Interface mutations in a nanobody designed against a ThiN domain protein

A helical arginine, surrounded by aromatic side chains from the starting nanobody, was the most distinctive residue of the site on the target, a thiamine-phosphate synthase ThiN domain-containing protein from Methanocorpusculum. All structures and effects on binding were computed, not measured.

Target sequence: MGAGAQSAVLRDLQKAHGKLQDVSRYIIPRDDLAIAYATADAVDKKGVAIARGSSVGFGVDEPIVKTLLTVRRFDPTIRSAACIRYEDDILATAVETLRDVEVYDPEKFPAGISTMDWGIASVCRKGVPLAIANPESSRGPGRICLLGTTPEEVANRILIISQRLTYIDI

Starting nanobody sequence: EVKLVESGGGLVQPGGSLRLSCAASGSISKLFDMGWYRQTPGKQRDLVADIEKSGSTYYGDSVKGRFTISRDNTKNTVYLQMNSLKPEDTAVYYCYGFRKIGGDYWGQGTQVTVSS

Backbone model:
Amino acid sequence: MGAGAQSAVLRDLQKAHGKLQDVSRYIIPRDDLAIAYATADAVDKKGVAIARGSSVGFGVDEPIVKTLLTVRRFDPTIRSAACIRYEDDILATAVETLRDVEVYDPEKFPAGISTMDWGIASVCRKGVPLAIANPESSRGPGRICLLGTTPEEVANRILIISQRLTYIDI
Amino acid sequence: EVKLVESGGGLVQPGGSLRLSCAASGSISKLFDMGWYRQTPGKQRDLVADIEKSGSTYYGDSVKGRFTISRDNTKNTVYLQMNSLKPEDTAVYYCYGFRKIGGDYWGQGTQVTVSS
Repeated sequence: MGAGAQSAVLRDLQKAHGKLQDVSRYIIPRDDLAIAYATADAVDKKGVAIARGSSVGFGVDEPIVKTLLTVRRFDPTIRSAACIRYEDDILATAVETLRDVEVYDPEKFPAGISTMDWGIASVCRKGVPLAIANPESSRGPGRICLLGTTPEEVANRILIISQRLTYIDI
Repeated sequence: EVKLVESGGGLVQPGGSLRLSCAASGSISKLFDMGWYRQTPGKQRDLVADIEKSGSTYYGDSVKGRFTISRDNTKNTVYLQMNSLKPEDTAVYYCYGFRKIGGDYWGQGTQVTVSS
């Protein structure tokens, strides 16, 4: 993998991250919104870039990286992920918008290892959905993780969910 | 219209302390969550601290253990106690608040400068 491939990943990731500045705070996770983008051949965290706040870079050890790497074992064309807050109304809006959303309970699975999330893997055995969600548990906060081939695709879908949620409350 | 009014910014030496305040006024006196972002020129903003109406808090990794966020729900006011300040804490600090209906609200920002 060459320096040009990583540079293209960073450029596209930063553009998509910039779009997410307009997202409603209501759907932003407690630890702020992060978006990840993997190189085409990524097999570990060295191939995955994350943007969160002012930080952007490869090789970060975060749950979203494990999620994306797990998904990629089932469909390597999926290269981007971003997670939004899990609330009943946010989930309902995501399902309405995307249709293809799967939910799992992390408490029903072992803790996993650094490169494999067993709950995510269980969902993906039936085909990789557009989003995978889990409620809050002893393993961490609830989240709805959107998946896509590019970070722009993922960011655009998050913006749509954000807009639809706001209008429902009028 | 809803207004967020920040106060407490300024110049402080490394190792020093500052206390920021942010009061919400207007028609949204019962905001869901309030908190603080900070931004340096040319960079995206960073989440500093967030406090839910219920009192649950979250802190950015770089400020955890040094900053404390608190909230007075009767006044819809949030406070940020900043201790052990470092030069890298230098930024414009923006208060935010939101509710499910009516969207997000942002203050105009207050400068915090940590300089020896």

That arginine, target Arg25, met binder Tyr37, Phe98, Asp104 and Trp106. Binder Asp33 formed a salt bridge with target Arg85, binder Tyr58 lay against target Arg30 and Asp31, and the framework reached target Gln21, Asp32 and Ser54. Each design mutated the template, meaning the best binder so far.

The first design combined F32Y, E52M and F98Y and ranked far worse. In the template, binder Phe98 rested on target Arg25 and Tyr26, binder Glu52 grazed target Arg30, and binder Phe32 had no stable partner. The variant could not be placed reliably, so no single mutation could be blamed.

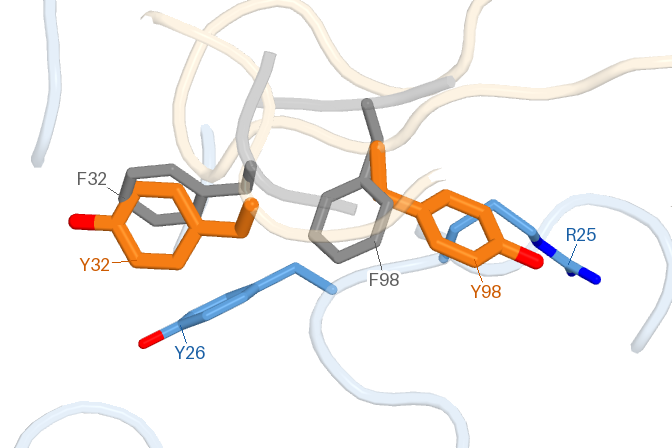
F98Y and F32Y are overlaid on the template pose near target Arg25 and Tyr26, with old side chains gray, new ones orange and target residues blue. Dashes in these pictures mark polar contacts in a single prediction; the text goes by what most predictions agree on, which may be fewer bonds.

S56W with D104H gave a much poorer predicted binder. Binder Ser56 had only brushed target Arg30, whereas binder Asp104 had hydrogen-bonded to the backbone of target Arg25. No dependable pose emerged, perhaps because the larger rings fitted badly or that bond was lost.

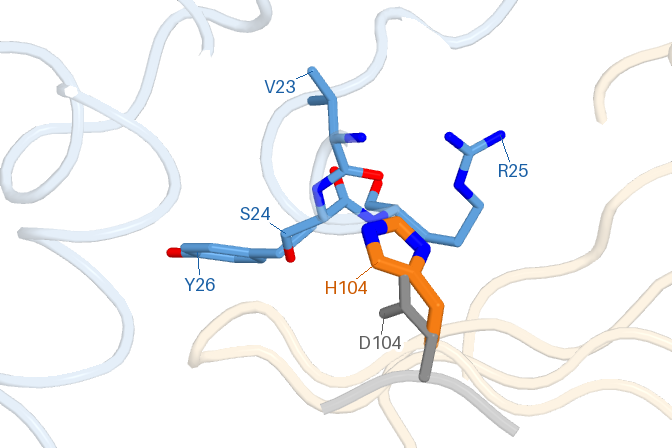
D104H is overlaid on the template pose beside target Val23, Ser24, Arg25 and Tyr26.

Predicted affinity fell sharply with G102H in CDR3. Binder Gly102 had no lasting target contact and the variant's placement was uncertain, so contacts offered no explanation. The loop may need a backbone shape that glycine adopts most easily.

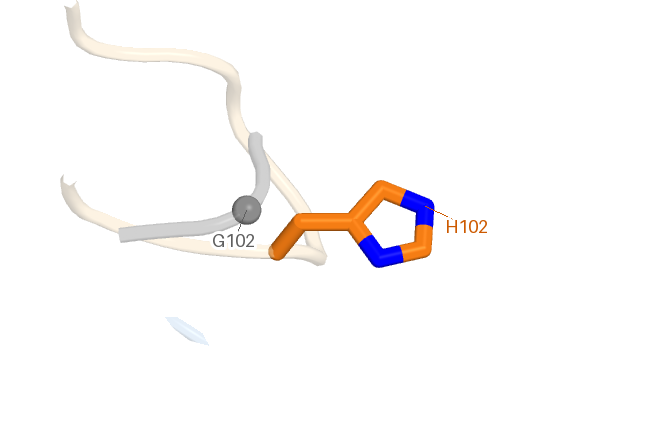
G102H is shown with no target residue close enough to draw.

Together, F32R, T57D and Y96Q produced a large predicted loss. Binder Thr57 and Tyr96 had lain at the fringes of target Arg30 and Arg25, respectively, and binder Phe32 had made no consistent contact. Without a credible pose for the variant, the cause remained open.

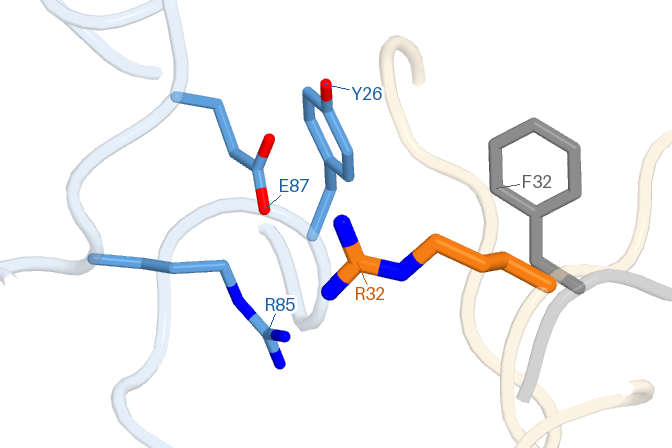
F32R is overlaid on the template pose near target Tyr26, Arg85 and Glu87.

A design carrying D33E, Y58F and F98I ranked better and became the template. All three binder positions kept their partners: Glu33 paired with target Arg85, Phe58 lay on target Arg30 and Asp31, and Ile98 covered target Arg25 and Tyr26. Binder Ser56 also gained a hydrogen bond to target Arg30. The longer acid may have reached its partner more comfortably, or the smaller nonpolar groups may have fitted better, but these effects were not separated.

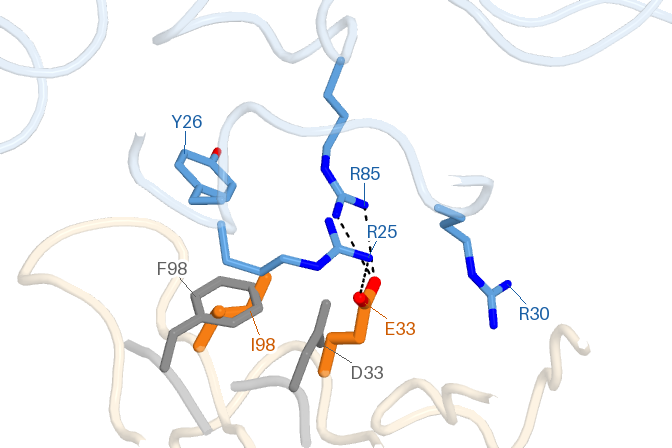
F98I and D33E are shown with target Arg25, Tyr26, Arg30 and Arg85.

With K100G, predicted affinity rose, and the mutation was carried forward. Binder Lys100 had leaned on target Tyr26 and formed a salt bridge with target Glu87, while glycine kept only a glancing contact with the tyrosine. In exchange, binder Ile101 settled against target Tyr26 and Asp89, and binder Asp50 gained a backbone hydrogen bond to target Arg30. Removing the long side chain probably let CDR3 seat more closely.

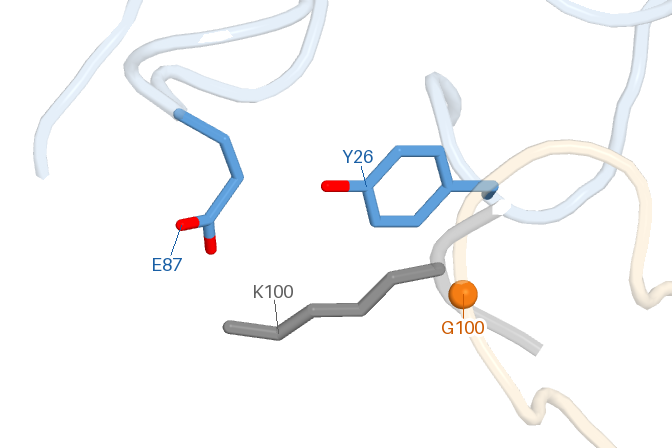
K100G is shown with target Tyr26 and Glu87.

The combination of E33Q, S56G and Y96F was predicted to bind far worse. Each mutation removed a polar interaction with a target arginine. Neutral binder Gln33 lost the salt bridge to target Arg85, binder Gly56 kept only the backbone hydrogen bond to target Arg30, and binder Phe96, lacking a hydroxyl, no longer held target Arg25. Binder Asp50 also lost its links to target Arg25 and Arg30. Any of these losses could have contributed.

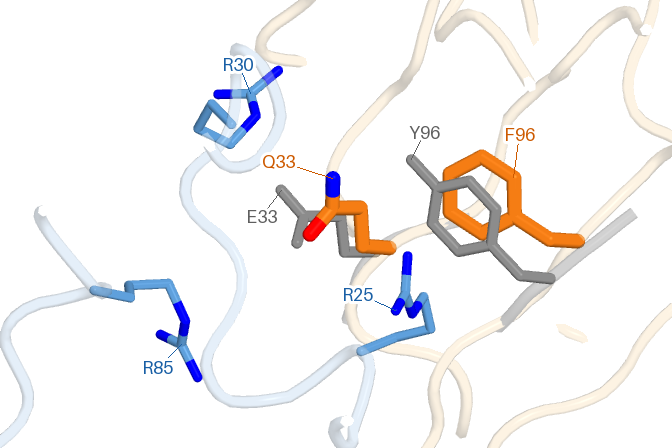
E33Q and Y96F are shown with target Arg25, Arg30 and Arg85.

The next design, with S56Y, Y96F and G103N, ranked far worse. The pose shifted: binder Tyr56 met target Glu136, Ser137 and Gly140, whereas the serine had bonded to target Arg30. Binder Phe96 and Asn103 had no stable partners, and binder Tyr37 lost contacts with target Arg25 and Asp32. The bulky ring at position 56 may have displaced the nanobody, although it was not tested alone.

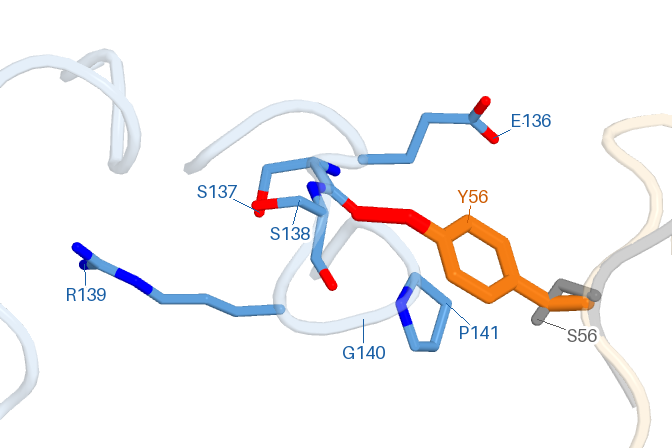
S56Y is shown near target Glu136 to Pro141, with the template overlaid on the new pose.

T57W in CDR2 yielded a poorer predicted binder. Tryptophan, like threonine, scarcely reached target Arg30. Elsewhere, binder Asp50 lost its salt bridge to target Arg25 and its backbone hydrogen bond to target Arg30, and binder Tyr96 lost its hydrogen bond to target Arg25. New packing by binder Trp106 on that arginine apparently did not compensate.

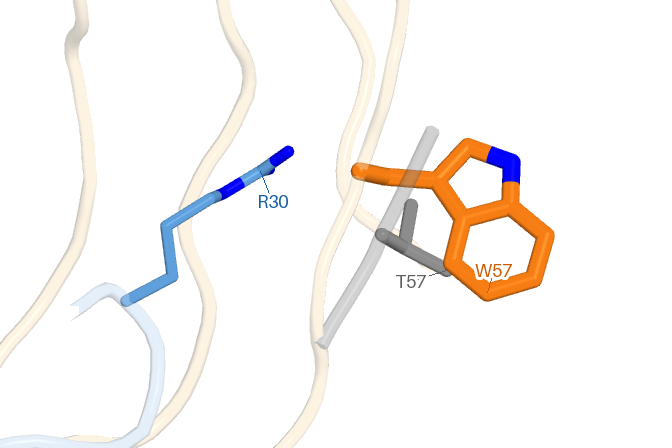
T57W is shown with target Arg30.

At the same position, T57D was predicted to bind worse. The acid stayed at the edge of target Arg30 without forming a salt bridge. Binder Asp50 lost the same bonds, and binder Ile101 left target Leu165. Since a large ring and a small acid had similar effects, threonine may have served mainly to support the shape of CDR2.

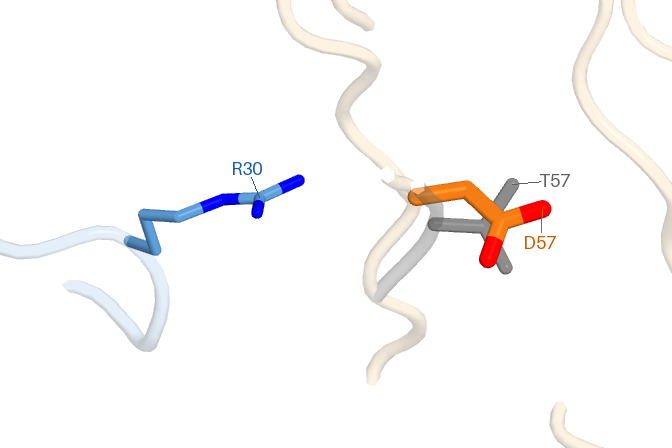
T57D is shown beside target Arg30.

E52P caused a large predicted loss. Binder Glu52 had lain along target Arg30 and formed a salt bridge with it, and the variant found no convincing pose. Proline removes the charge and constrains the backbone, and either could have mattered.

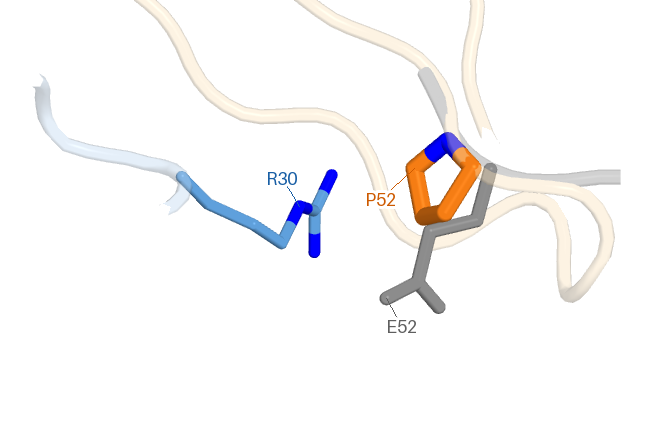
E52P is overlaid on the template pose beside target Arg30.

For D104T, predicted affinity fell steeply. Binder Asp104 had hydrogen-bonded to target Ser24 and to the backbone of target Arg25 and Tyr26, while the variant had no well-defined placement. A carboxylate suits exposed backbone amides at the start of a helix, and neutral, branched threonine probably could not take over that role.

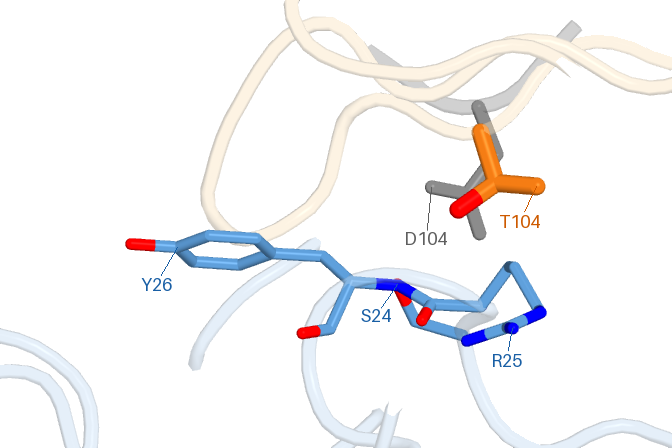
D104T is overlaid on the template pose near target Ser24, Arg25 and Tyr26.

Combining F58Y, I98F and D104E made a far poorer predicted binder. Its pose was unreliable, so new contacts could not be assigned. The first two mutations restored starting residues that had been compatible with a defined interface, which cast suspicion on binder Glu104. It kept the charge but may have been too long for the backbone of target Arg25 and Tyr26, though the reversions could also have contributed.

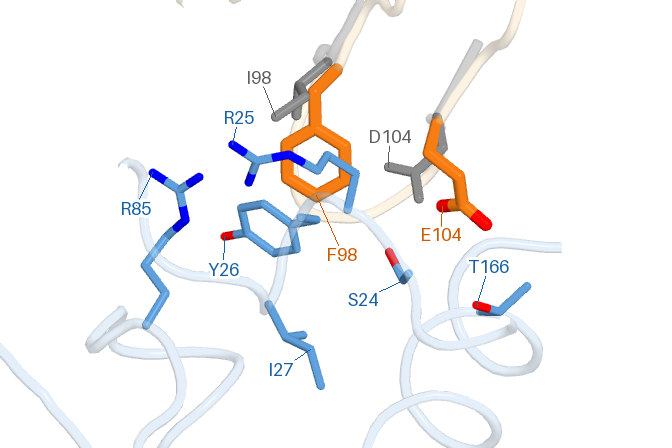
D104E and I98F are overlaid on the template pose near target Ser24 to Ile27, Arg85 and Thr166.

T57D paired with G100W ranked far worse. Binder Asp57 remained marginal to target Arg30, and binder Trp100 only skimmed target Tyr26 and Asp89. The contacts that binder Ile101 and Asp50 had gained with K100G disappeared. Because T57D alone had cost less, bulk at position 100 probably added to the loss.

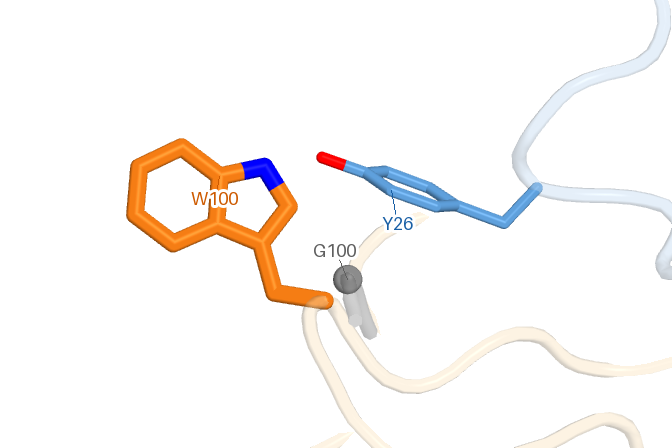
G100W is shown with target Tyr26.

E52D with R99K brought a predicted gain, and both were kept. The shorter binder Asp52 preserved the packing and salt bridge with target Arg30, while binder Lys99 gave up the arginine's faint contact with target Asp169. Binder Phe32 gained packing against target Arg85 and Glu87. Binder Asp50 lost its salt bridge to target Arg25, suggesting that this link was dispensable. Neither mutation could be credited separately.

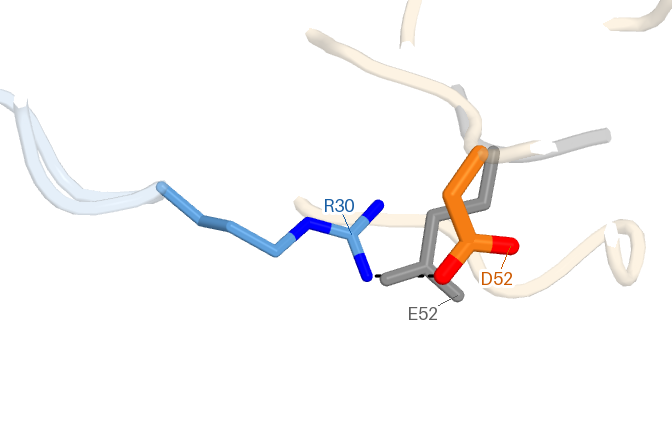
E52D is shown with target Arg30.

This design was the best overall and ranked far better than the start, with a confidently predicted interface. It carried D33E, E52D, Y58F, F98I, R99K and K100G.

Final nanobody sequence: EVKLVESGGGLVQPGGSLRLSCAASGSISKLFEMGWYRQTPGKQRDLVADIDKSGSTFYGDSVKGRFTISRDNTKNTVYLQMNSLKPEDTAVYYCYGIKGIGGDYWGQGTQVTVSS

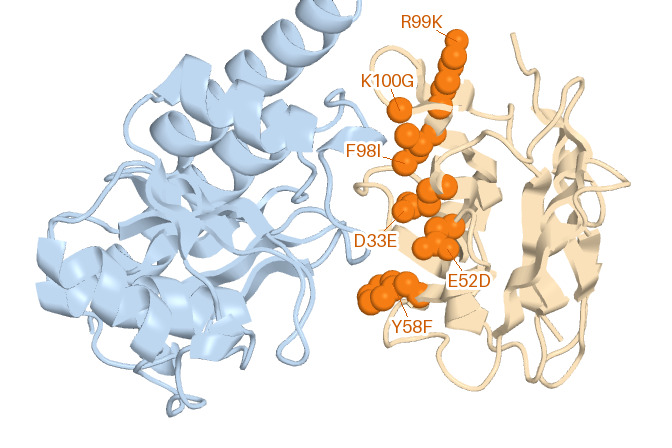
The whole final complex is shown with the target pale blue, the binder pale orange and side chains that differ from the start as orange spheres.

Overall, the predictions favored acidic and small polar side chains facing the target's arginines. Binder Glu33 bridged target Arg30 and Arg85, and binder Asp50, Asp52 and Ser56 also bonded to target Arg30. The backbone around target Arg25 was best served by aspartate at binder position 104. Nonpolar binder Phe32, Phe58, Ile98 and Ile101 supplied packing, with glycine at position 100 apparently making room for its neighbor. Binder Tyr37 and Tyr96 lay against target Arg25, and framework residues 44 to 47 held target Gln21, Asp31, Asp32 and Ser54.

The predictions disfavored proline at binder position 52, tryptophan or aspartate at 57, histidine at 102 and threonine at 104. Less directly, the combined mutations argued against bulk at 56 or 100, longer side chains at 104, and removal of the charge at 33 or the hydroxyl at 96.